Design review of an antibody Fv against FliS

A tyrosine on a helix of FliS, the bacterial flagellar secretion chaperone, meets both chains of the starting antibody. Around it lie hydrophobic side chains, an arginine and a run of acidic residues.

Target sequence: MNRPNGYGQYKQVQINTASPGKLILLLYQGAIKSLKKSLDLMDRKDFGGKGDAIIKAQDILMELNMVLDHGAGEIAHSLQQIYLYAYKRLVVANLEMDRDAISEIVEILENLYEAWEEAVQKTEGIVPVPEPRVTSMSVTG

Starting design: VH: QVQLVQSGAEVKKPGASVKVSCKAFGYTSAKDYSHWVRQAPGQGLEWVGWIKLDSGNTNYAQKFQGRVTMTRDTSISTAYMELSRLRSDDTAVYYCARQKKKRRFRLIWGQGTMVTVSS VL: DIQMTQSPSSVSASVGDRVTIACRASESVGALLNWYQQRPGKAPQLLIYAGILRASGVPSRFSGSGSGTDFTLTINSLQPEDFATYYCQQENSEPLTFGGGTKLEIK

Folding the sequences together gives this model.
């Protein structure tokens, strides 16, 4: 009845994104891997490859955004805003060679990955999926 | 990692000026921004402005235009905020906060400096 | 300027209670909304960023929700250390602006 019960909220998002929750986890992993690759390519001065890796991560963000069911409630809208922020941040980061901005997005996606991973594990059993929980990010030095 | 240490408390009369310092210890970058935020007793937080440490460029909240001046000395990793023509309603704790390269969501705060303006 | 309206301005609660705090922006800030906790005599500390993400070291009893103009901070099972003042703050545009604060007091 209120949209966010554990399994109900997560199930509605999953129905609109993919049959198995593992597909969402794979998309996050792919985006994170591609952004970490872009940092390495930047260090090696492979600027074309760096750009391609950032764009691949942006494409994955667009796919995550497209599969959101915006009628599934507040969490879908929150995720959409984060994906849009990340996408826009990466446009500027790519143009300016901004390692810190790329690392910021990696940390955000890792935080979200952990929340999704927990939610997906609970849907494999009989336990309802809780509301997504935020996880800590590393403190900047 | 980065730690911000501000100058000590100050008591001033109306009409005077105050200059608060904020020294950074640990890794810093000249590309960082130093923000200033104040809090009157029992009240909320109010943004005063920022200074970009490499260029010295500033952006002040309109309320403080003409009374605030922010400066820095990168050789000693210190940012400054000076507020002139003090009034009793300028009594507040003044915080500096460091923002790394316009990176969002990551302000590192100093301990605050109490400025008391009384006759 | 983006005006941030927090409610309530204060709340009395007991250890173990659940508390929610609302924050509304005068125009959309997307995901660019932070929550700070300020204990008496201390600088504000980041609690929640990007509307829903917990900062490092923040206990799981704190959660954020919302986007755009309407945001909520929820504290489940209050602990003695949670009696503090909470501020929302938008980072979408300058000047950076804060909500008026919500003082959480022990009942």
């Amino acid at each position: 009845m209120n949209r966010p019960n554990g399994y109900g909220q997560y199930k509605q998002v999953q129905i609109n994104t993919a049959s198995p929750g593992k597909l969402i986890l794979l998309l996050y992993q792919g985006a994170i891997k591609s952004l970490k690759k872009s940092l390495d390519l930047m260090d090696r001065k492979d600027f074309g490859g760096k750009g391609d890796a950032i764009i691949k991560a942006q494409d994955i963000l667009m796919e995550l955004n497209m599969v959101l069911d915006h009628g599934a409630g507040e969490i879908a809208h929150s995720l959409q805003q984060i994906y849009l922020y990340a996408y826009k941040r990466l446009v500027v980061a790519n143009l300016e060679m901004d390692r810190d901005a790329i690392s910021e997005i990696v940390e955000i996606l890792e935080n979200l990955y952990e929340a999704w991973e927990e939610a997906v594990q609970k849907t494999e059993g009989i336990v309802p999926v809780p509301e997504p929980r935020v996880t800590s990010m590393s403190v900047t030095g | 990692q980065v730690q911000l240490v501000q100058s000590g408390a100050e008591v001033k009369k109306p009409g005077a000026s105050v200059k608060v310092s904020c020294k950074a210890f640990g890794y810093t970058s000249a590309k960082d921004y130093s923000h200033w935020v104040r809090q009157a007793p029992g009240q909320g937080l109010e943004w005063v402005g920022w200074i970009k440490l490499d260029s010295g460029n500033t952006n002040y909240a309109q309320k403080f235009q003409g009374r605030v001046t922010m400066t820095r000395d990168t050789s000693i990793s210190t940012a400054y905020m000076e507020l002139s023509r003090l009034r009793s309603d300028d009594t507040a704790v003044y915080y500096c906060a460091r923002q790394k390269k316009k990176r969002r969501f990551r302000l590192i705060w100093g301990q605050g400096t109490m400025v008391t303006v009384s006759s | 300027d983006i005006q941030m309206t927090q409610s309530p301005s204060s709340v009395s609660a007991s250890v173990g209670d659940r508390v929610t705090i609302a924050c509304r922006a005068s125009e959309s800030v997307g995901a660019l909304l932070n929550w700070y906790q300020q204990r008496p005599g201390k600088a504000p500390q980041l609690l929640i960023y990007a509307g829903i993400l917990r900062a490092s070291g923040v206990p799981s009893r704190f959660s954020g929700s919302g986007s755009g103009t309407d945001f909520t901070l929820t504290i489940n099972s209050l602990q003695p250390e949670d009696f503090a003042t909470y501020y929302c703050q938008q980072e979408n545009s300058e000047p950076l602006t804060f909500g008026g604060g919500t003082k959480l007091e022990i009942k």

All structures and binding effects here are model predictions, and experiments might show something different. H: and L: mark the binder's heavy and light chains, and residues without a prefix belong to FliS. Numbering is sequential along each chain. Each round changes the template, meaning the best design so far.

Round 1 combines H:K102Y, H:F105M and L:I52V. In the template, H:K102 grazes R89 and H:F105 rests against Y85, both from CDR-H3, while L:I52 in CDR-L2 covers S78 and I82. Against FliS, these swaps make for a far worse predicted binder and are dropped. The variant has no reliable pose, and no single swap can be blamed.

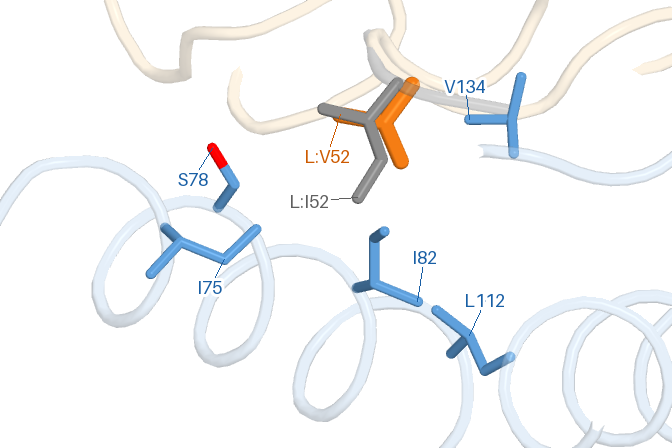
L:I52V laid onto the template's pose near S78 and I82, with the old side chain gray, the new one orange and target residues blue. Dashes in these pictures mark polar contacts in a single prediction; the discussion ignores those that don't recur across predictions.

Round 2 tries H:F105Y alone, adding a hydroxyl to the ring that lies against Y85. Following this swap, FliS is expected to be bound worse than by the template, which stays. No dependable pose emerges, so it is only a guess that the hydroxyl is too polar or bulky here.

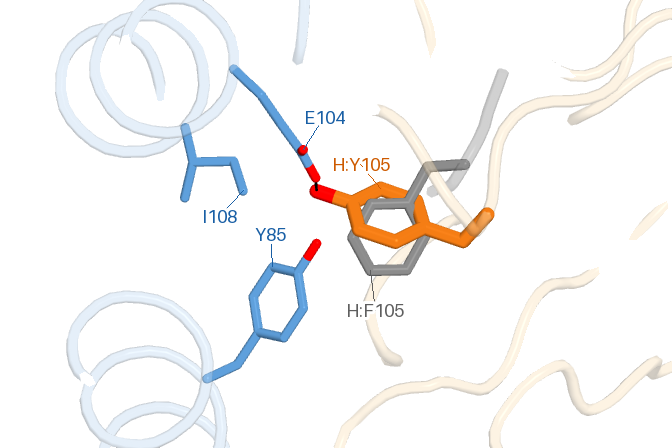
H:F105Y with Y85, E104 and I108.

Round 3 makes L:R54F in CDR-L2, where the arginine lies against V134 and hydrogen-bonds to its backbone. After the swap, the binder is predicted to hold FliS about as tightly as the template does. The phenylalanine leans on R133 instead, perhaps trading one modest contact for another. The arginine is kept.

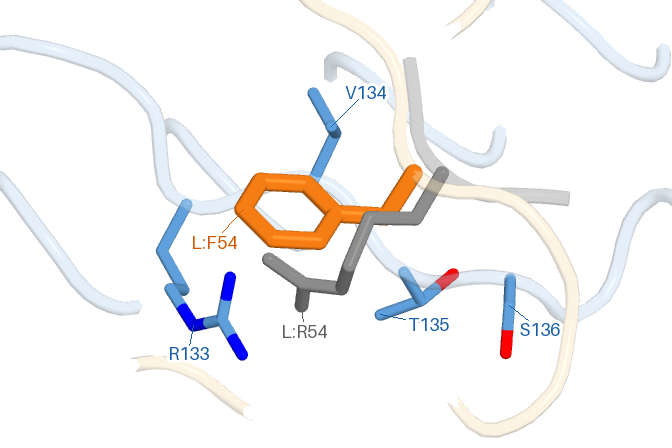
L:R54F beside target residues R133 to S136.

Round 4 combines H:K101T, H:R103K and L:G30E. H:K101 forms a salt bridge with D100, H:R103 lies along E104 and pairs with E107, and L:G30 in CDR-L1 just reaches Q81. The set makes for a far worse binder in the model and is discarded. With no trustworthy pose the cause is uncertain, though weakened charge pairing or crowding near Q81 could contribute.

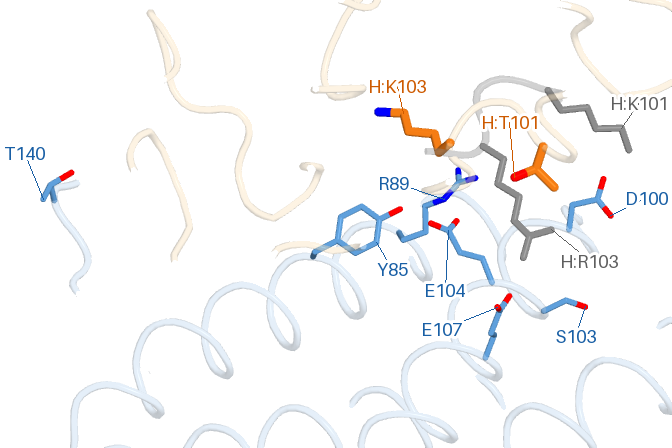
H:R103K and H:K101T with D100, E104 and E107.

Round 5 tries H:K102G, removing the side chain that grazes R89. Following this swap, FliS is predicted to be bound better, and the variant becomes the template. The pose shifts, and the glycine backbone hydrogen-bonds to R89. Backbone hydrogen bonds also form from H:R104 to E104 and from L:R54 to N111, while H:K101 loses its bridge to D100. Removing a positive charge beside R89 may let the loop settle closer, helped by glycine's flexibility.

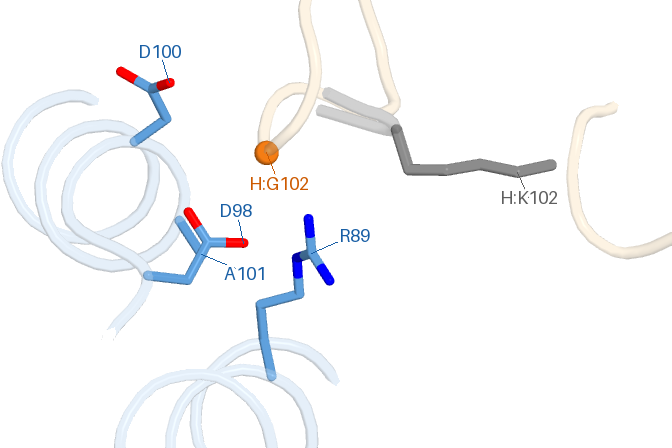
H:K102G near R89, D98 and D100, with the old binder laid onto the new pose.

Round 6 makes H:K100Y, replacing a CDR-H3 lysine that now pairs with D100. After the swap, the modelled binder holds FliS more loosely than the template does, so the lysine stays. The tyrosine finds no lasting contact. In the shifted pose H:K101 moves from D98 to D100, and the backbone bonds to R89 and E104 disappear, suggesting that the ring unsettles the loop.

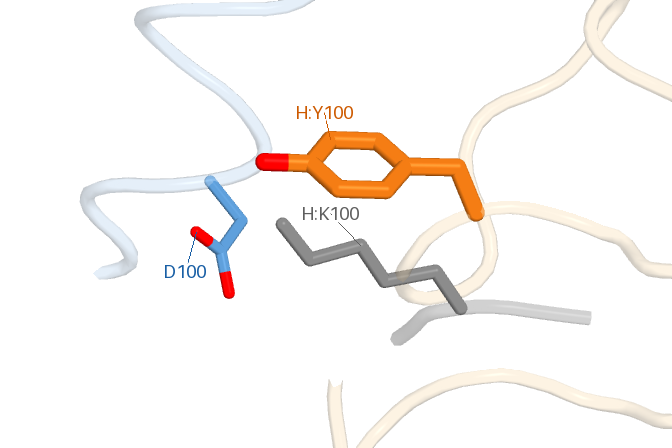
H:K100Y with D100.

Round 7 combines H:K101S, H:R106S and L:A31P. The two CDR-H3 residues form salt bridges with D98 and E107 respectively, and L:A31 in CDR-L1 touches Q81 and I82. Together the swaps make for a better predicted binder, and all three enter the template. H:S101 only brushes D100 and H:S106 has no steady partner, but the proline extends the alanine's contacts to Y85. As the pose moves, H:R103 gains contact with D100, while the backbone bond to R89 is lost, along with the packing of H:F105 on Y85 and L:A50 on I82. This round alone cannot assign the credit.

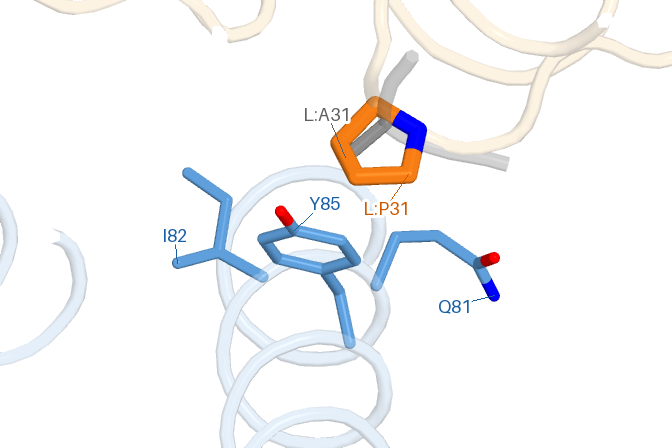
L:A31P with Q81, I82 and Y85.

Round 8 applies L:P31A, reverting the proline that sits against Q81, I82 and Y85. Following the reversal, FliS is expected to be bound worse than by the template. The pose shifts, and alanine reaches only Q81 and I82. The proline, which stays, therefore contributes in its own right, probably through its contact with Y85 and perhaps by stiffening the loop.

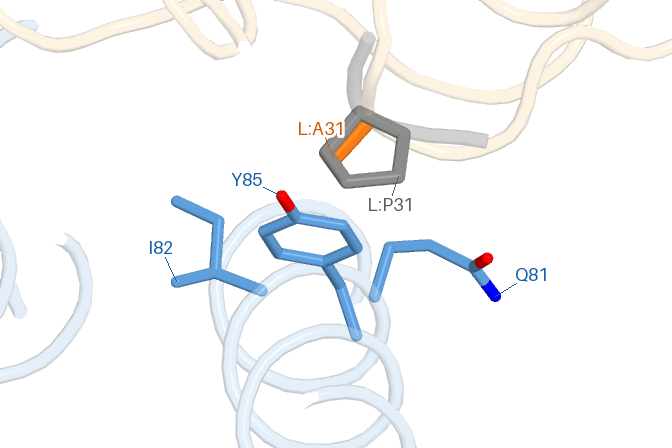
L:P31A with Q81, I82 and Y85.

Round 9 tries H:F105I, where the phenylalanine now rests on I108. After the swap, the binder is computed to hold FliS far more loosely, and the template stands. Isoleucine still touches I108, but the pose moves and H:R103 comes off D100. Taken with round 2, this suggests a need for a flat, wholly nonpolar ring.

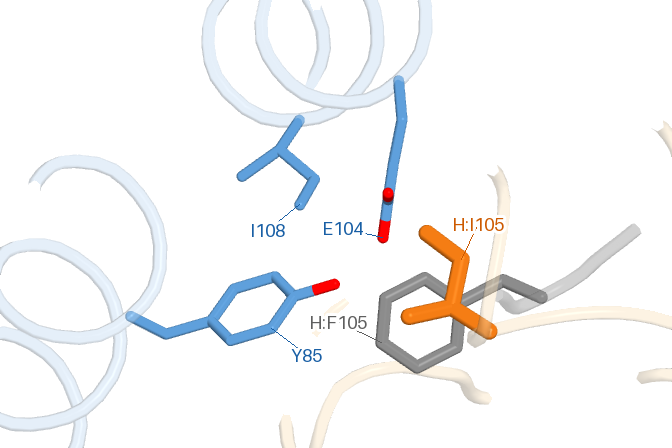
H:F105I with Y85, E104 and I108.

Round 10 makes H:S101T, adding a methyl group to the serine that brushes D100. This makes for a worse predicted binder and is not kept. Threonine touches D100 just as lightly in a shifted pose, so the contacts do not explain the loss.

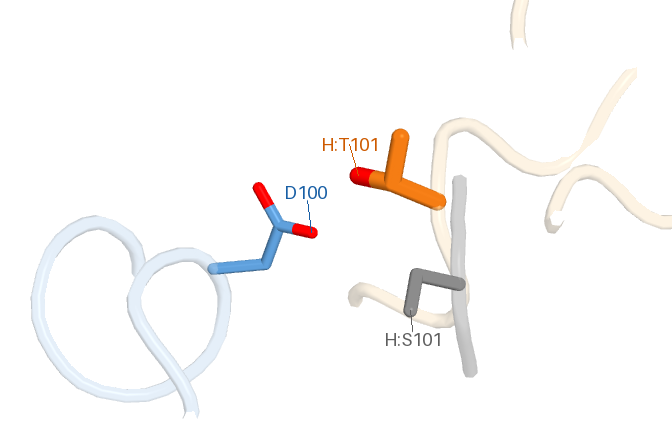
H:S101T with D100.

Round 11 tries L:Y49L at a framework tyrosine that hydrogen-bonds to N111. Following the swap, FliS is predicted to be bound far worse, so the tyrosine remains. Leucine scarcely reaches N111, and the pose shifts. Losing the hydroxyl and the ring that positions it probably costs more than a new hydrogen bond from H:R104 to Y85 repays.

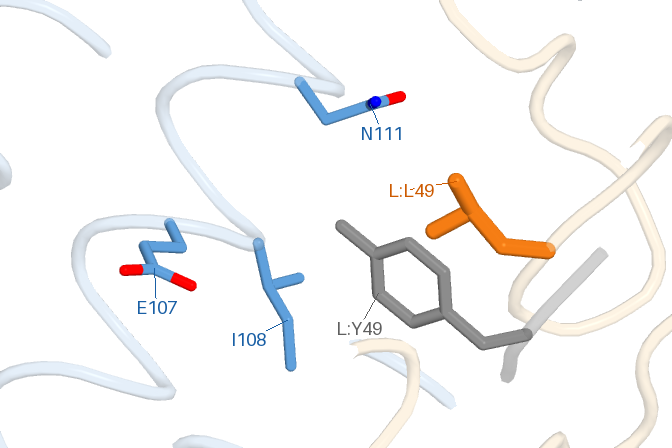
L:Y49L with E107, I108 and N111.

Round 12 makes H:R104V. This CDR-H3 arginine lies against Y85 and makes a backbone hydrogen bond to E104, with its charge close to that of R89. After the swap, the modelled binder holds FliS far more loosely than the template, which is retained. Valine keeps both contacts and removes the like charge, although the pose shifts. The contacts offer no clear explanation, but the long side chain may help seat the loop.

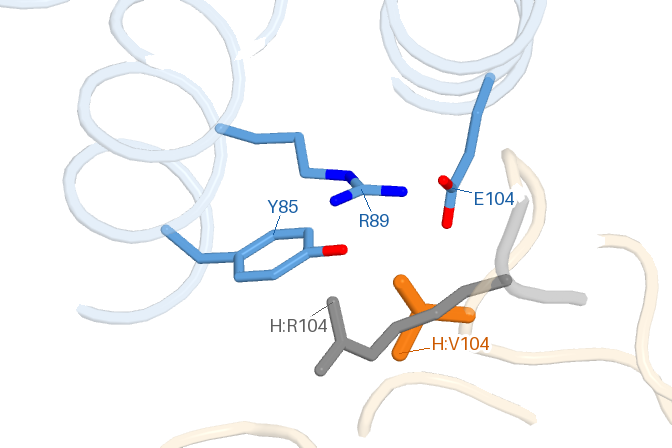
H:R104V with Y85, R89 and E104.

Round 13 tries L:E91L in CDR-L3, where the glutamate has no stable contact with FliS. The swap makes for a far better predicted binder and joins the template. Leucine has no stable target contact either, but the pose shifts. H:F105 regains Y85 and adds a backbone hydrogen bond to E104, L:S67 meets S78, and L:G66 loses a backbone bond to E74. The effect seems indirect: leucine may support CDR-H3 better, or losing a negative charge may ease the approach to an acidic surface.

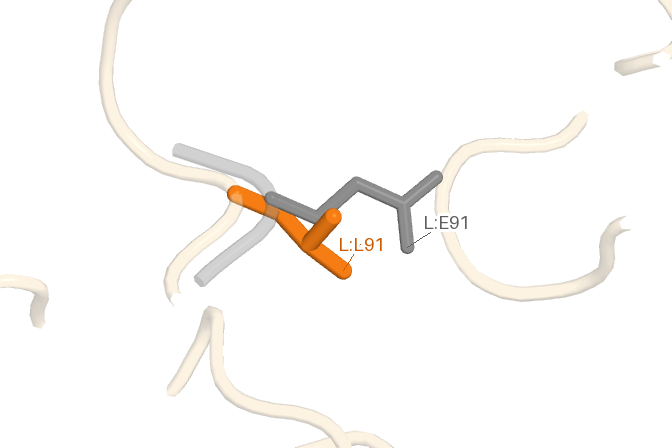
L:E91L, with no target residue close enough to be drawn.

Round 14 combines H:L53P in CDR-H2 with H:K100Y and H:S101N. Of the old residues, only H:K100 steadily engages FliS, lying against D100 and forming a salt bridge with it. Following these swaps, FliS is expected to be bound worse, and none is kept. Proline and tyrosine find no steady partner, and asparagine only skims D100. H:R103 moves from D100 to S103, H:R104 meets Y85, and L:G66 regains E74. The lost bridge echoes round 6, though the other swaps may share the blame.

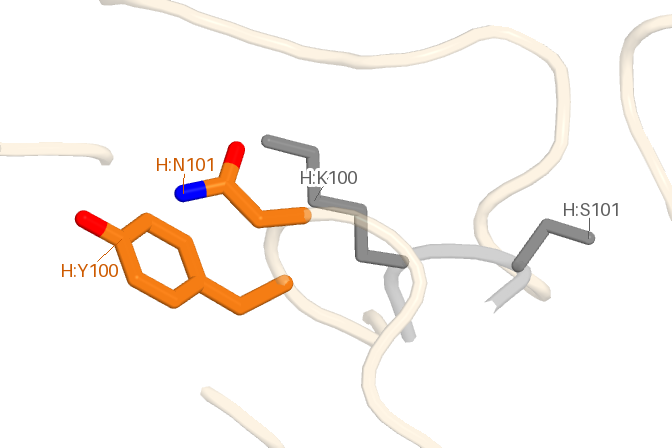
H:K100Y and H:S101N, with the old binder laid onto the new pose and no target residue close enough to be drawn.

Round 15 tries H:K100S at the same lysine paired with D100. After the swap, the binder is predicted to hold FliS about as tightly as the template does, and the template stays. Serine hydrogen-bonds to D100, which suggests that a small polar partner can stand in for the charge where a bulky tyrosine cannot.

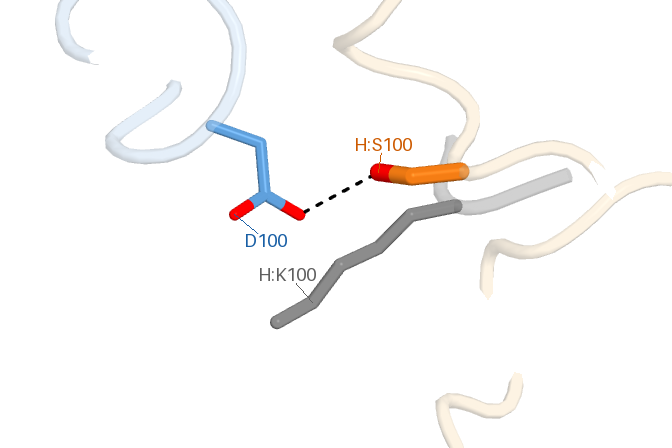
H:K100S with D100.

The best design overall is the template from round 13. It carries H:K101S, H:K102G, H:R106S, L:A31P and L:E91L, and is predicted to bind far better than the start, with a confidently modelled interface.

Final design: VH: QVQLVQSGAEVKKPGASVKVSCKAFGYTSAKDYSHWVRQAPGQGLEWVGWIKLDSGNTNYAQKFQGRVTMTRDTSISTAYMELSRLRSDDTAVYYCARQKSGRRFSLIWGQGTMVTVSS VL: DIQMTQSPSSVSASVGDRVTIACRASESVGPLLNWYQQRPGKAPQLLIYAGILRASGVPSRFSGSGSGTDFTLTINSLQPEDFATYYCQQLNSEPLTFGGGTKLEIK

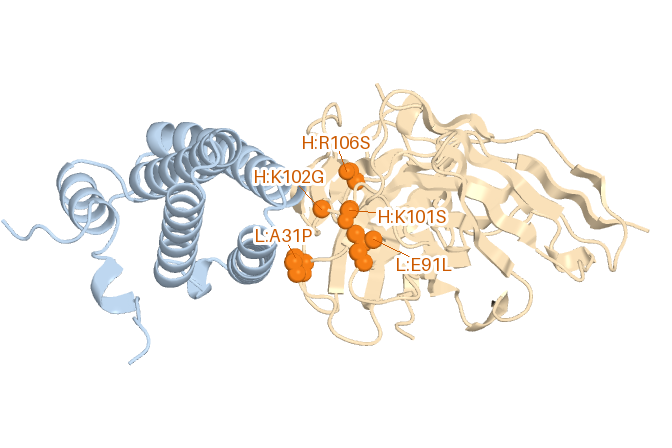
The whole final complex, with FliS pale blue, the binder pale orange and side chains that differ from the start as orange spheres.

The predictions favor a binder that covers the helical surface around I82, Y85 and I108 with nonpolar side chains. Single swaps support phenylalanine at H:105 and proline at L:31, along with tyrosine at L:49 for its bond to N111 and arginine at H:104. L:L32, L:I52 and L:L53 complete the nonpolar cover, and H:R103 pairs with E107, though none of these is tested alone. Backbone hydrogen bonds to E104, N111 and S78 add to the interface.

Near D100 and R89, the predictions favor a polar partner such as lysine or serine at H:100, serine over threonine at H:101, and glycine over lysine at H:102. Away from direct contact, they strongly prefer leucine to glutamate at L:91. They argue against tyrosine at H:100 or H:105, and against shorter branched side chains at H:104, H:105 or L:49. On this acidic site, how CDR-H3 seats appears to matter more than keeping every salt bridge.